# Side-chain substitutions in a minibinder against a DUF3243 protein

The target, a DUF3243 domain-containing protein from Bacillaceae: MSVLDNWDQWKGFLGERLNAADSKGLDGNSINEMAYRIGDYLANEVEARNPEERVLADLWKVADEQEQHTIANLMLKIVQHK

The starting design, a minibinder of 74 residues: SESEMELALLLKALNQVPKITGEPGVSEEEAKRRMREVARRLIEENPEFRESIEVAEDIALDLIEETYARRAAQ

The predicted pose of the binder on its target:
Amino acid sequence: MSVLDNWDQWKGFLGERLNAADSKGLDGNSINEMAYRIGDYLANEVEARNPEERVLADLWKVADEQEQHTIANLMLKIVQHK
Amino acid sequence: SESEMELALLLKALNQVPKITGEPGVSEEEAKRRMREVARRLIEENPEFRESIEVAEDIALDLIEETYARRAAQ
């Protein structure tokens, strides 16, 4: 079963990976760029399975590169409880 | 700089995911094997960035798993 079937599971699972990156000393720019690349892959290669993922993917597909980085940064804030 | 080299290595690992999952006929197990091979080579060539590359590897393996899970559900 996909870990992205549930929005809360998605946030928790990928958030753990990105928080681990921060704990290992990767700087914030690297973490932001990784989040951007993850988002781009998911939007283009992985079909959304729930309404929350659908909205995020739809936003990503109409966004330009700067807007995509902004979306990725906001997602990081959500999963890091900022 | 060291931070720029680190980021380049992380992205080099992550950019392999769509290349691997986009290849027809590749099973999930083979995709993961190839991703681990990519990470192993990057670590061998850049041992000072081992921990950073391992983070990217873990993320890449998760993305591969999700890709195949979604394909099986379609």

None of these binders has been made or assayed, so every structure and outcome is a prediction.

The binder meets the target with helices 1 and 3. The site has a largely nonpolar middle, formed by target F13, L26, M34, I38, Y41 and L42. Around it lie charged target residues, including R17, K24, D27, E33 and R37. The end of binder helix 3 reaches the target's N-terminus and its loop from V46 to R49. Each step substitutes binder residues in the working design, meaning the best design so far, and is judged against it.

Step 1. V17→Y enlarges a residue that rests on target Y41, and D62→E lengthens one that touches target F13 and forms a salt bridge with target R17. Predicted affinity decreases sharply, and the starting design stays. The variant cannot be placed reliably, so its contacts are unknown. Either larger side chain might crowd the interface.

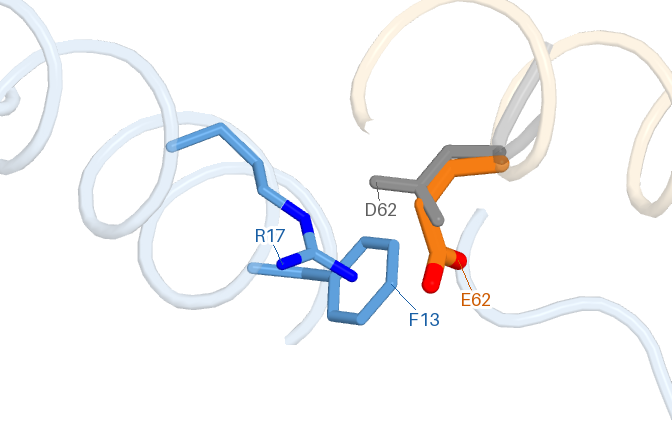
D62→E near target F13 and R17, with the variant overlaid on the earlier pose, the old side chain gray, the new one orange and target residues blue. Only one of the repeated predictions is pictured each time, with dashes for its possible hydrogen bonds; some don't hold up in repeat predictions, and the text doesn't count them.

Step 2. N15→D changes a residue hydrogen-bonded to target R37, and E51→D shortens one that only grazes target K24. Predicted affinity increases, and both substitutions enter the working design. Binder D15 now forms a salt bridge with target R37, while binder D51 lies against target K24 and forms another. Pairing acids with these basic side chains probably explains the gain, although the two contributions cannot be separated.

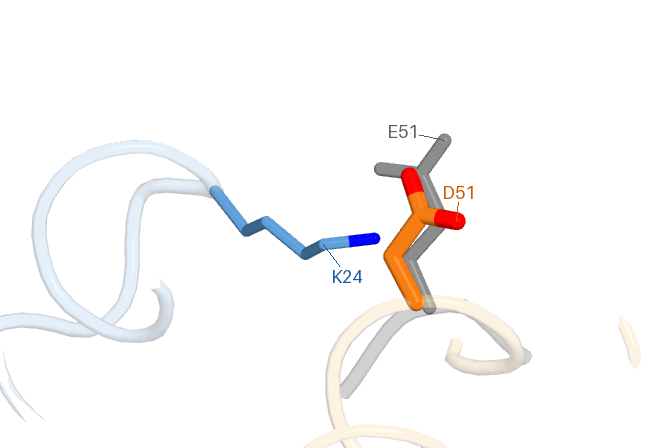
E51→D beside target K24.

Step 3. E6→F puts an aromatic ring where glutamate touches target L26, and T67→G removes a side chain hydrogen-bonded to target Y41. By the model, the variant is far less likely to bind, and it is set aside. No dependable pose emerges. Glycine lacks the hydroxyl and tends to destabilize helices, but the bulky phenylalanine could also be responsible.

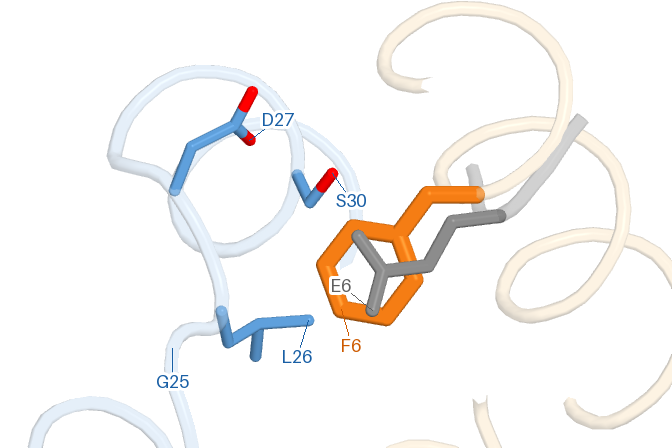
E6→F with target G25, L26, D27 and S30.

Step 4. D62→N neutralizes the acid beside target F13 and R17. R70→E reverses the charge of a residue that bridges to target E53 and hydrogen-bonds to the target backbone at L4 and E47. Predicted affinity decreases, so neither is kept. Binder N62 still touches target F13 but has no salt bridge. Binder E70 pairs with target R49, yet loses the arginine's bonds and sits near the negative target E47. The new charge pair apparently cannot repay these losses.

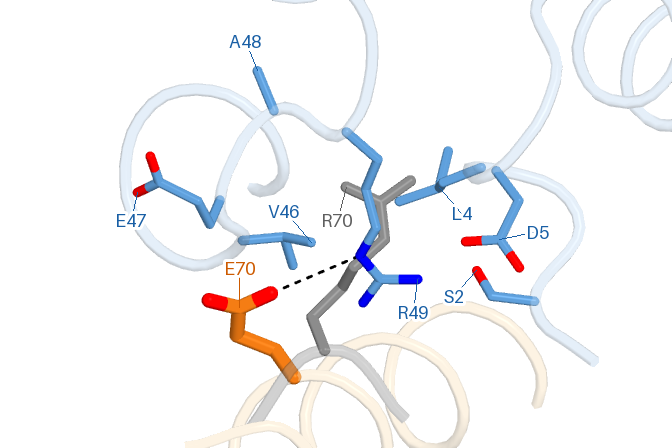
R70→E among target L4, V46, E47 and R49.

Step 5. L10→I alters a residue lying against target L26 and M34, and L11→P replaces one against target E33 and R37. Predicted affinity increases greatly, and this variant becomes the working design. Binder I10 contacts target S30, E33 and M34, whereas P11 scarcely reaches the target. Nearby, binder S3 meets target D27, and binder E6 gains hydrogen bonds to target S30 and the D27 backbone. Proline usually disturbs a helix, but here the pair may reseat the start of helix 1 favorably.

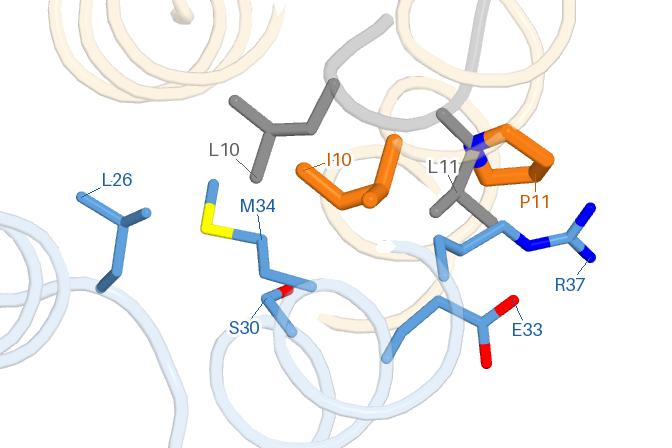
L10→I and L11→P with target L26, S30, E33, M34 and R37.

Step 6. D51→E lengthens the acid touching target K24. E66→D shortens one that contacts target S2 and L4 and hydrogen-bonds to S2 and the V3 backbone. Predicted affinity is essentially unchanged, and the working design stands. Both new side chains make only glancing contact. This suggests that close contacts at these positions are dispensable, at least while both remain acidic.

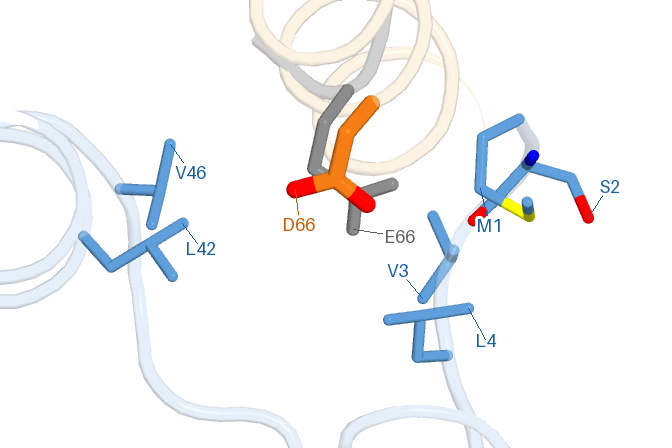
E66→D near target M1, S2, V3 and L4.

Step 7. S3→E adds charge to a residue touching target D27, and P11→L restores leucine where proline grazes target E33 and R37. The model rates this variant less likely to bind, and it is dropped. Binder L11 regains contact with target R37, but binder E3 sits by the like-charged target D27, and binder E6 and I10 lose packing against target S30. Charge repulsion and a shift of helix 1 are both plausible causes.

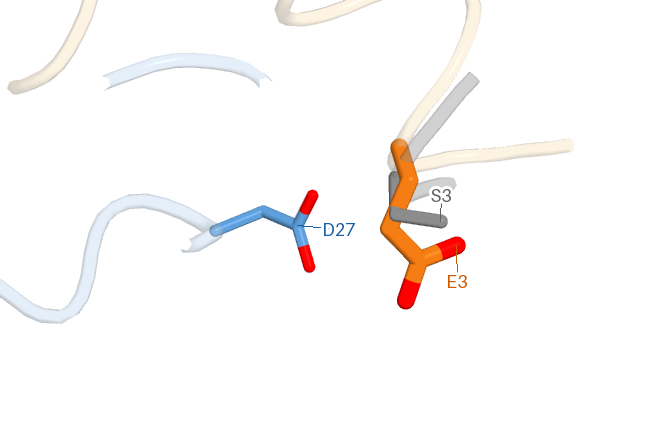
S3→E beside target D27.

Step 8. L14→Y changes a residue resting on target M34 and R37, and R70→Y replaces the arginine bonded to target E53 and the L4 and E47 backbone. Predicted affinity decreases, and the working design is retained. Binder Y14 keeps the same neighbors. Binder Y70 touches target V46 and hydrogen-bonds to target E47, but the salt bridge is gone, as is the bond from binder Q74 to target E47. As in step 4, the replacement probably cannot match arginine's positive charge and multiple hydrogen-bond donors.

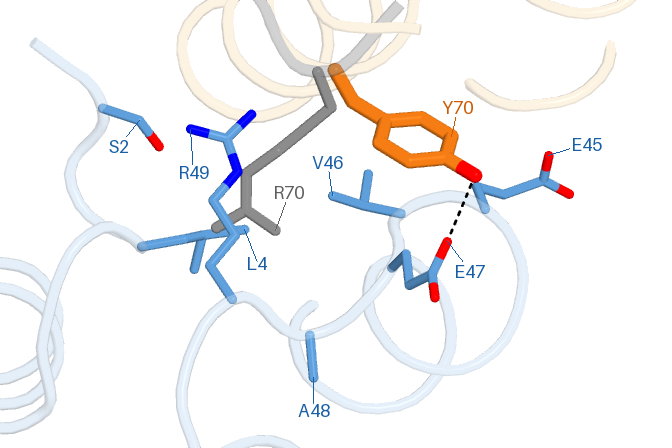
R70→Y among target L4, V46, E47 and R49.

Step 9. E6→Q neutralizes a residue hydrogen-bonded to target S30 and the D27 backbone, and L7→I reshapes one touching target N29 and E33. The result is a decrease in predicted affinity, and both are discarded. Binder Q6 preserves the hydrogen bonds, and I7 adds a contact with target S30. Farther away, binder D58 loses its packing against target R17, but the contacts offer no clear explanation.

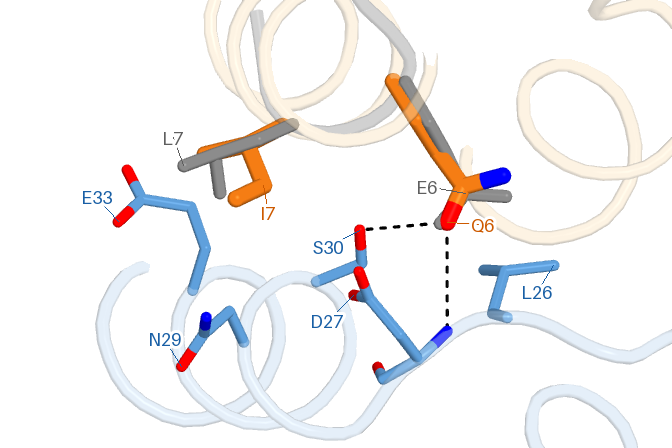
E6→Q and L7→I with target L26, D27, N29, S30 and E33.

Step 10. S52→D puts a charge on a residue touching target L26, and T67→F replaces the threonine hydrogen-bonded to target Y41. Predicted affinity decreases steeply, so neither is carried forward. Binder F67 hardly touches the tyrosine, D52 stays against the nonpolar target L26, and binder E6 loses its bond to the target D27 backbone. The lost threonine hydroxyl, shared with step 3, is one likely cost, and a carboxylate beside leucine may be another.

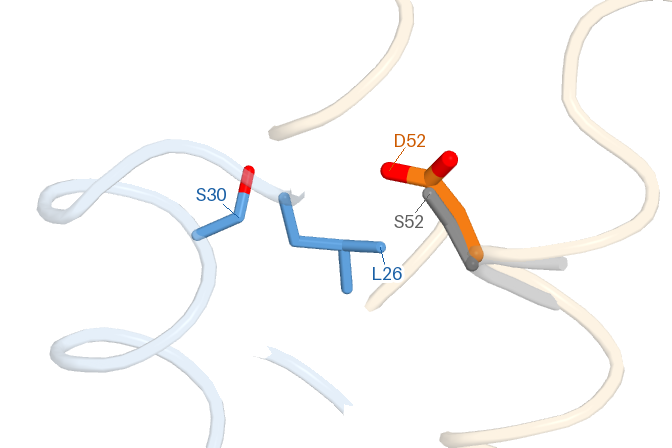
S52→D near target L26 and S30.

Step 11. I10→T puts a smaller, polar residue where isoleucine meets target S30, E33 and M34, and A69→W enlarges one touching target S2. Binding is less likely, by the model, and the working design stays. Binder T10 keeps only target M34, while W69 reaches target M1 as well as S2. Extra contact with a chain end, which is often mobile, probably does not offset thinner packing at position 10.

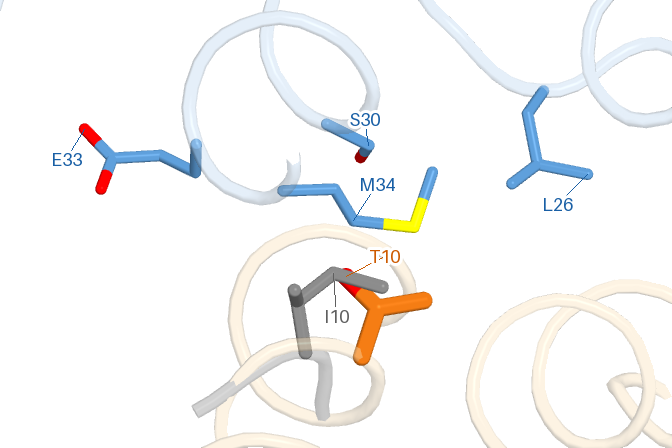
I10→T with target L26, S30, E33 and M34.

Step 12. I10→M offers a longer, unbranched side chain to the same patch around target M34, and D58→L replaces an acid that forms a salt bridge with target R17. A large decrease in predicted affinity follows, and the pair is rejected. The model finds no reliable placement. Leucine cannot form the salt bridge, and flexible methionine may fit less well than isoleucine, but both explanations are conjecture.

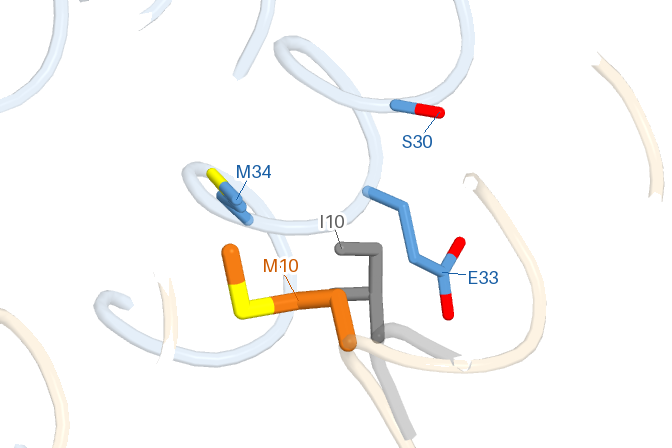
I10→M near target S30, E33 and M34, with the variant overlaid on the earlier pose.

Step 13. D51→E, beside target K24, is now paired with L63→F, at a leucine lying against target Y41 and L42. Predicted affinity decreases greatly, and the working design is unchanged. Binder F63 contacts target I38 and Y41, but binder V17 and P18 lose target Y41, and binder L14 loses target M34. Because D51→E is tolerated in step 6, phenylalanine is the likelier cause. Its ring may wedge helix 1 away from the target.

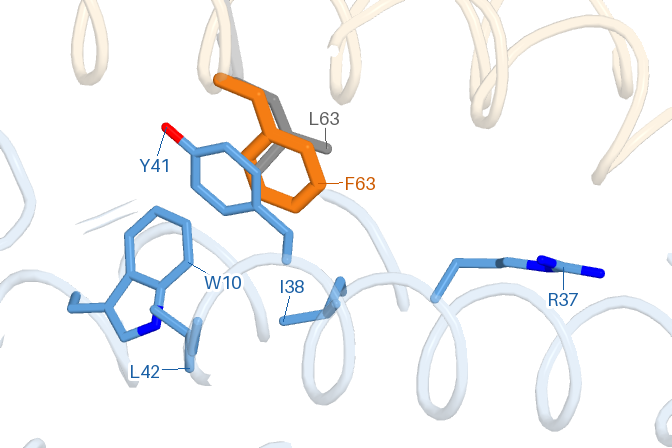
L63→F among target R37, I38, Y41 and L42.

Step 14. D51→Q neutralizes the acid at target K24, and E66→S shortens and neutralizes the one bonded to target S2 and V3. The variant is much less likely to bind, by the model, and is not kept. Binder Q51 still touches target K24, S66 retains only target L4, and binder E6 loses its bond to target S30. Step 6 also gives up contacts at these positions, without penalty, so the loss of negative charge at one or both may be what matters.

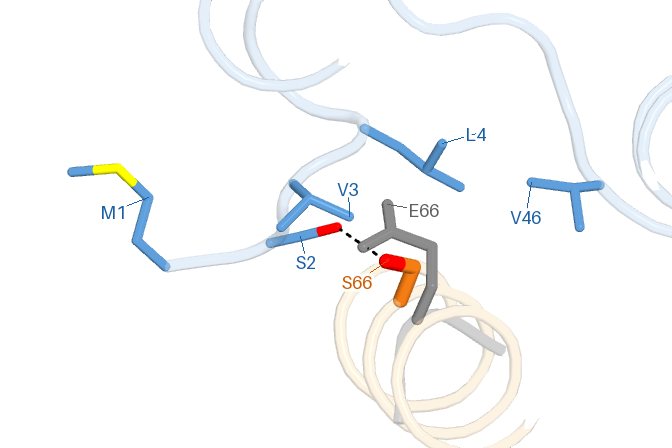
E66→S near target M1, S2, V3 and L4.

Step 15. T21→S trims a residue hydrogen-bonded to target Y41, and V55→S replaces one nestled against target A21 and M34. Predicted affinity decreases, and both are left behind. Binder S21 keeps the hydrogen bond, whereas S55 only skims the target, and binder E66 loses its bond to the target V3 backbone. The missing nonpolar contact at position 55 is the simplest explanation.

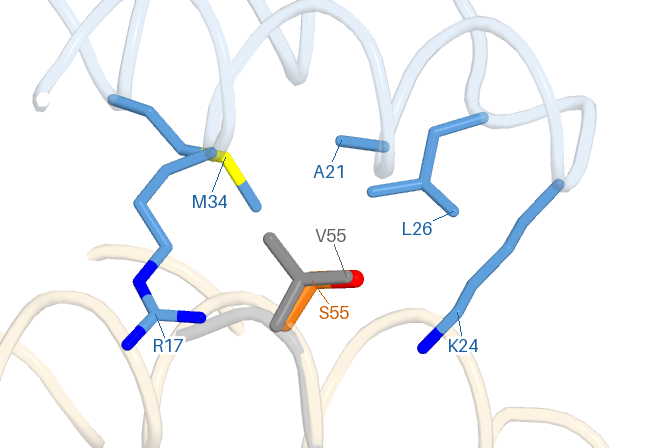
V55→S with target A21, K24, L26 and M34.

Step 16. P11→A replaces the proline that grazes target E33 and R37, and V55→I enlarges the valine against target A21 and M34. The model makes binding less likely, so the working design stands. Binder A11 remains marginal, and I55 adds target K24 and L26. However, binder S3 loses target D27, and binder E6 loses target L26 and its bond to the D27 backbone. As in step 7, removing proline may unsettle the start of helix 1, although crowding by isoleucine could contribute.

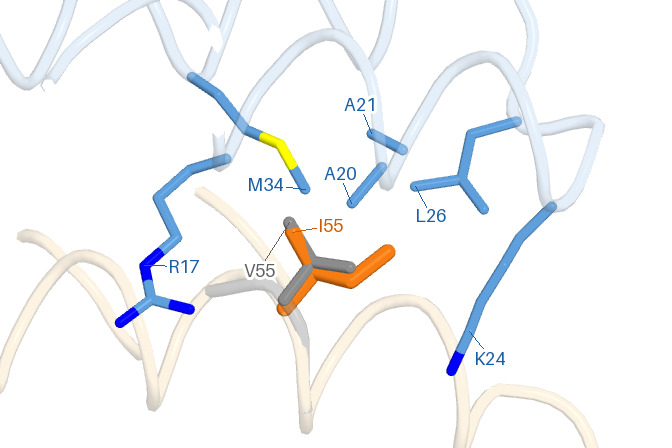
V55→I with target A21, K24, L26 and M34.

The best design overall comes from step 5 and carries L10→I, L11→P, N15→D and E51→D. Its predicted affinity is far greater than that of the starting design, and its interface is modelled with confidence.

Its sequence: SESEMELALIPKALDQVPKITGEPGVSEEEAKRRMREVARRLIEENPEFRDSIEVAEDIALDLIEETYARRAAQ

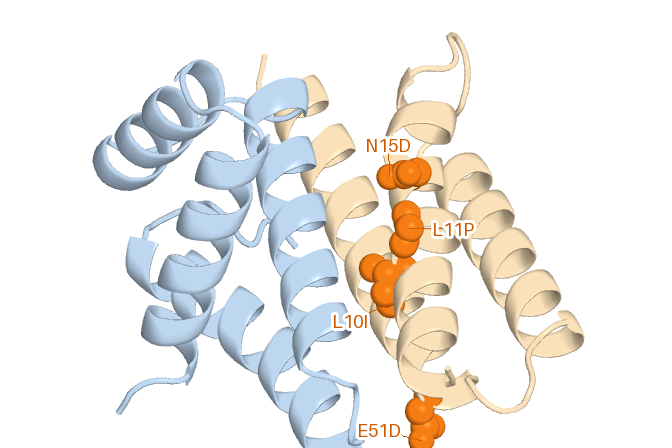
The final complex, with the target pale blue, the binder pale orange and side chains that differ from the start shown as orange spheres.

Because the substitutions come in pairs, the preferences of single positions are inferences. In the middle of the site, the predictions favor medium-sized aliphatic side chains: binder I10 and L14 on target M34, binder V55 on target A21 and M34, and binder L63 on target Y41 and L42. Target Y41 also receives packing from binder V17 and P18 and hydrogen bonds from binder T21 and T67.

Around this core, the predictions favor complementary charge: binder D15 at target R37, D51 near target K24, D58 and D62 at target R17, and R70 at target E53, where arginine also bonds to the target backbone. They favor keeping an acid at binder position 66, and I10 together with P11, a combination in which binder E6 bonds to target D27 and S30. They disfavor variants that put aromatic bulk or small polar residues into the core, remove the hydroxyl at binder position 67, neutralize the surrounding charges, or add acids at binder positions 3 and 52, beside target D27 and L26.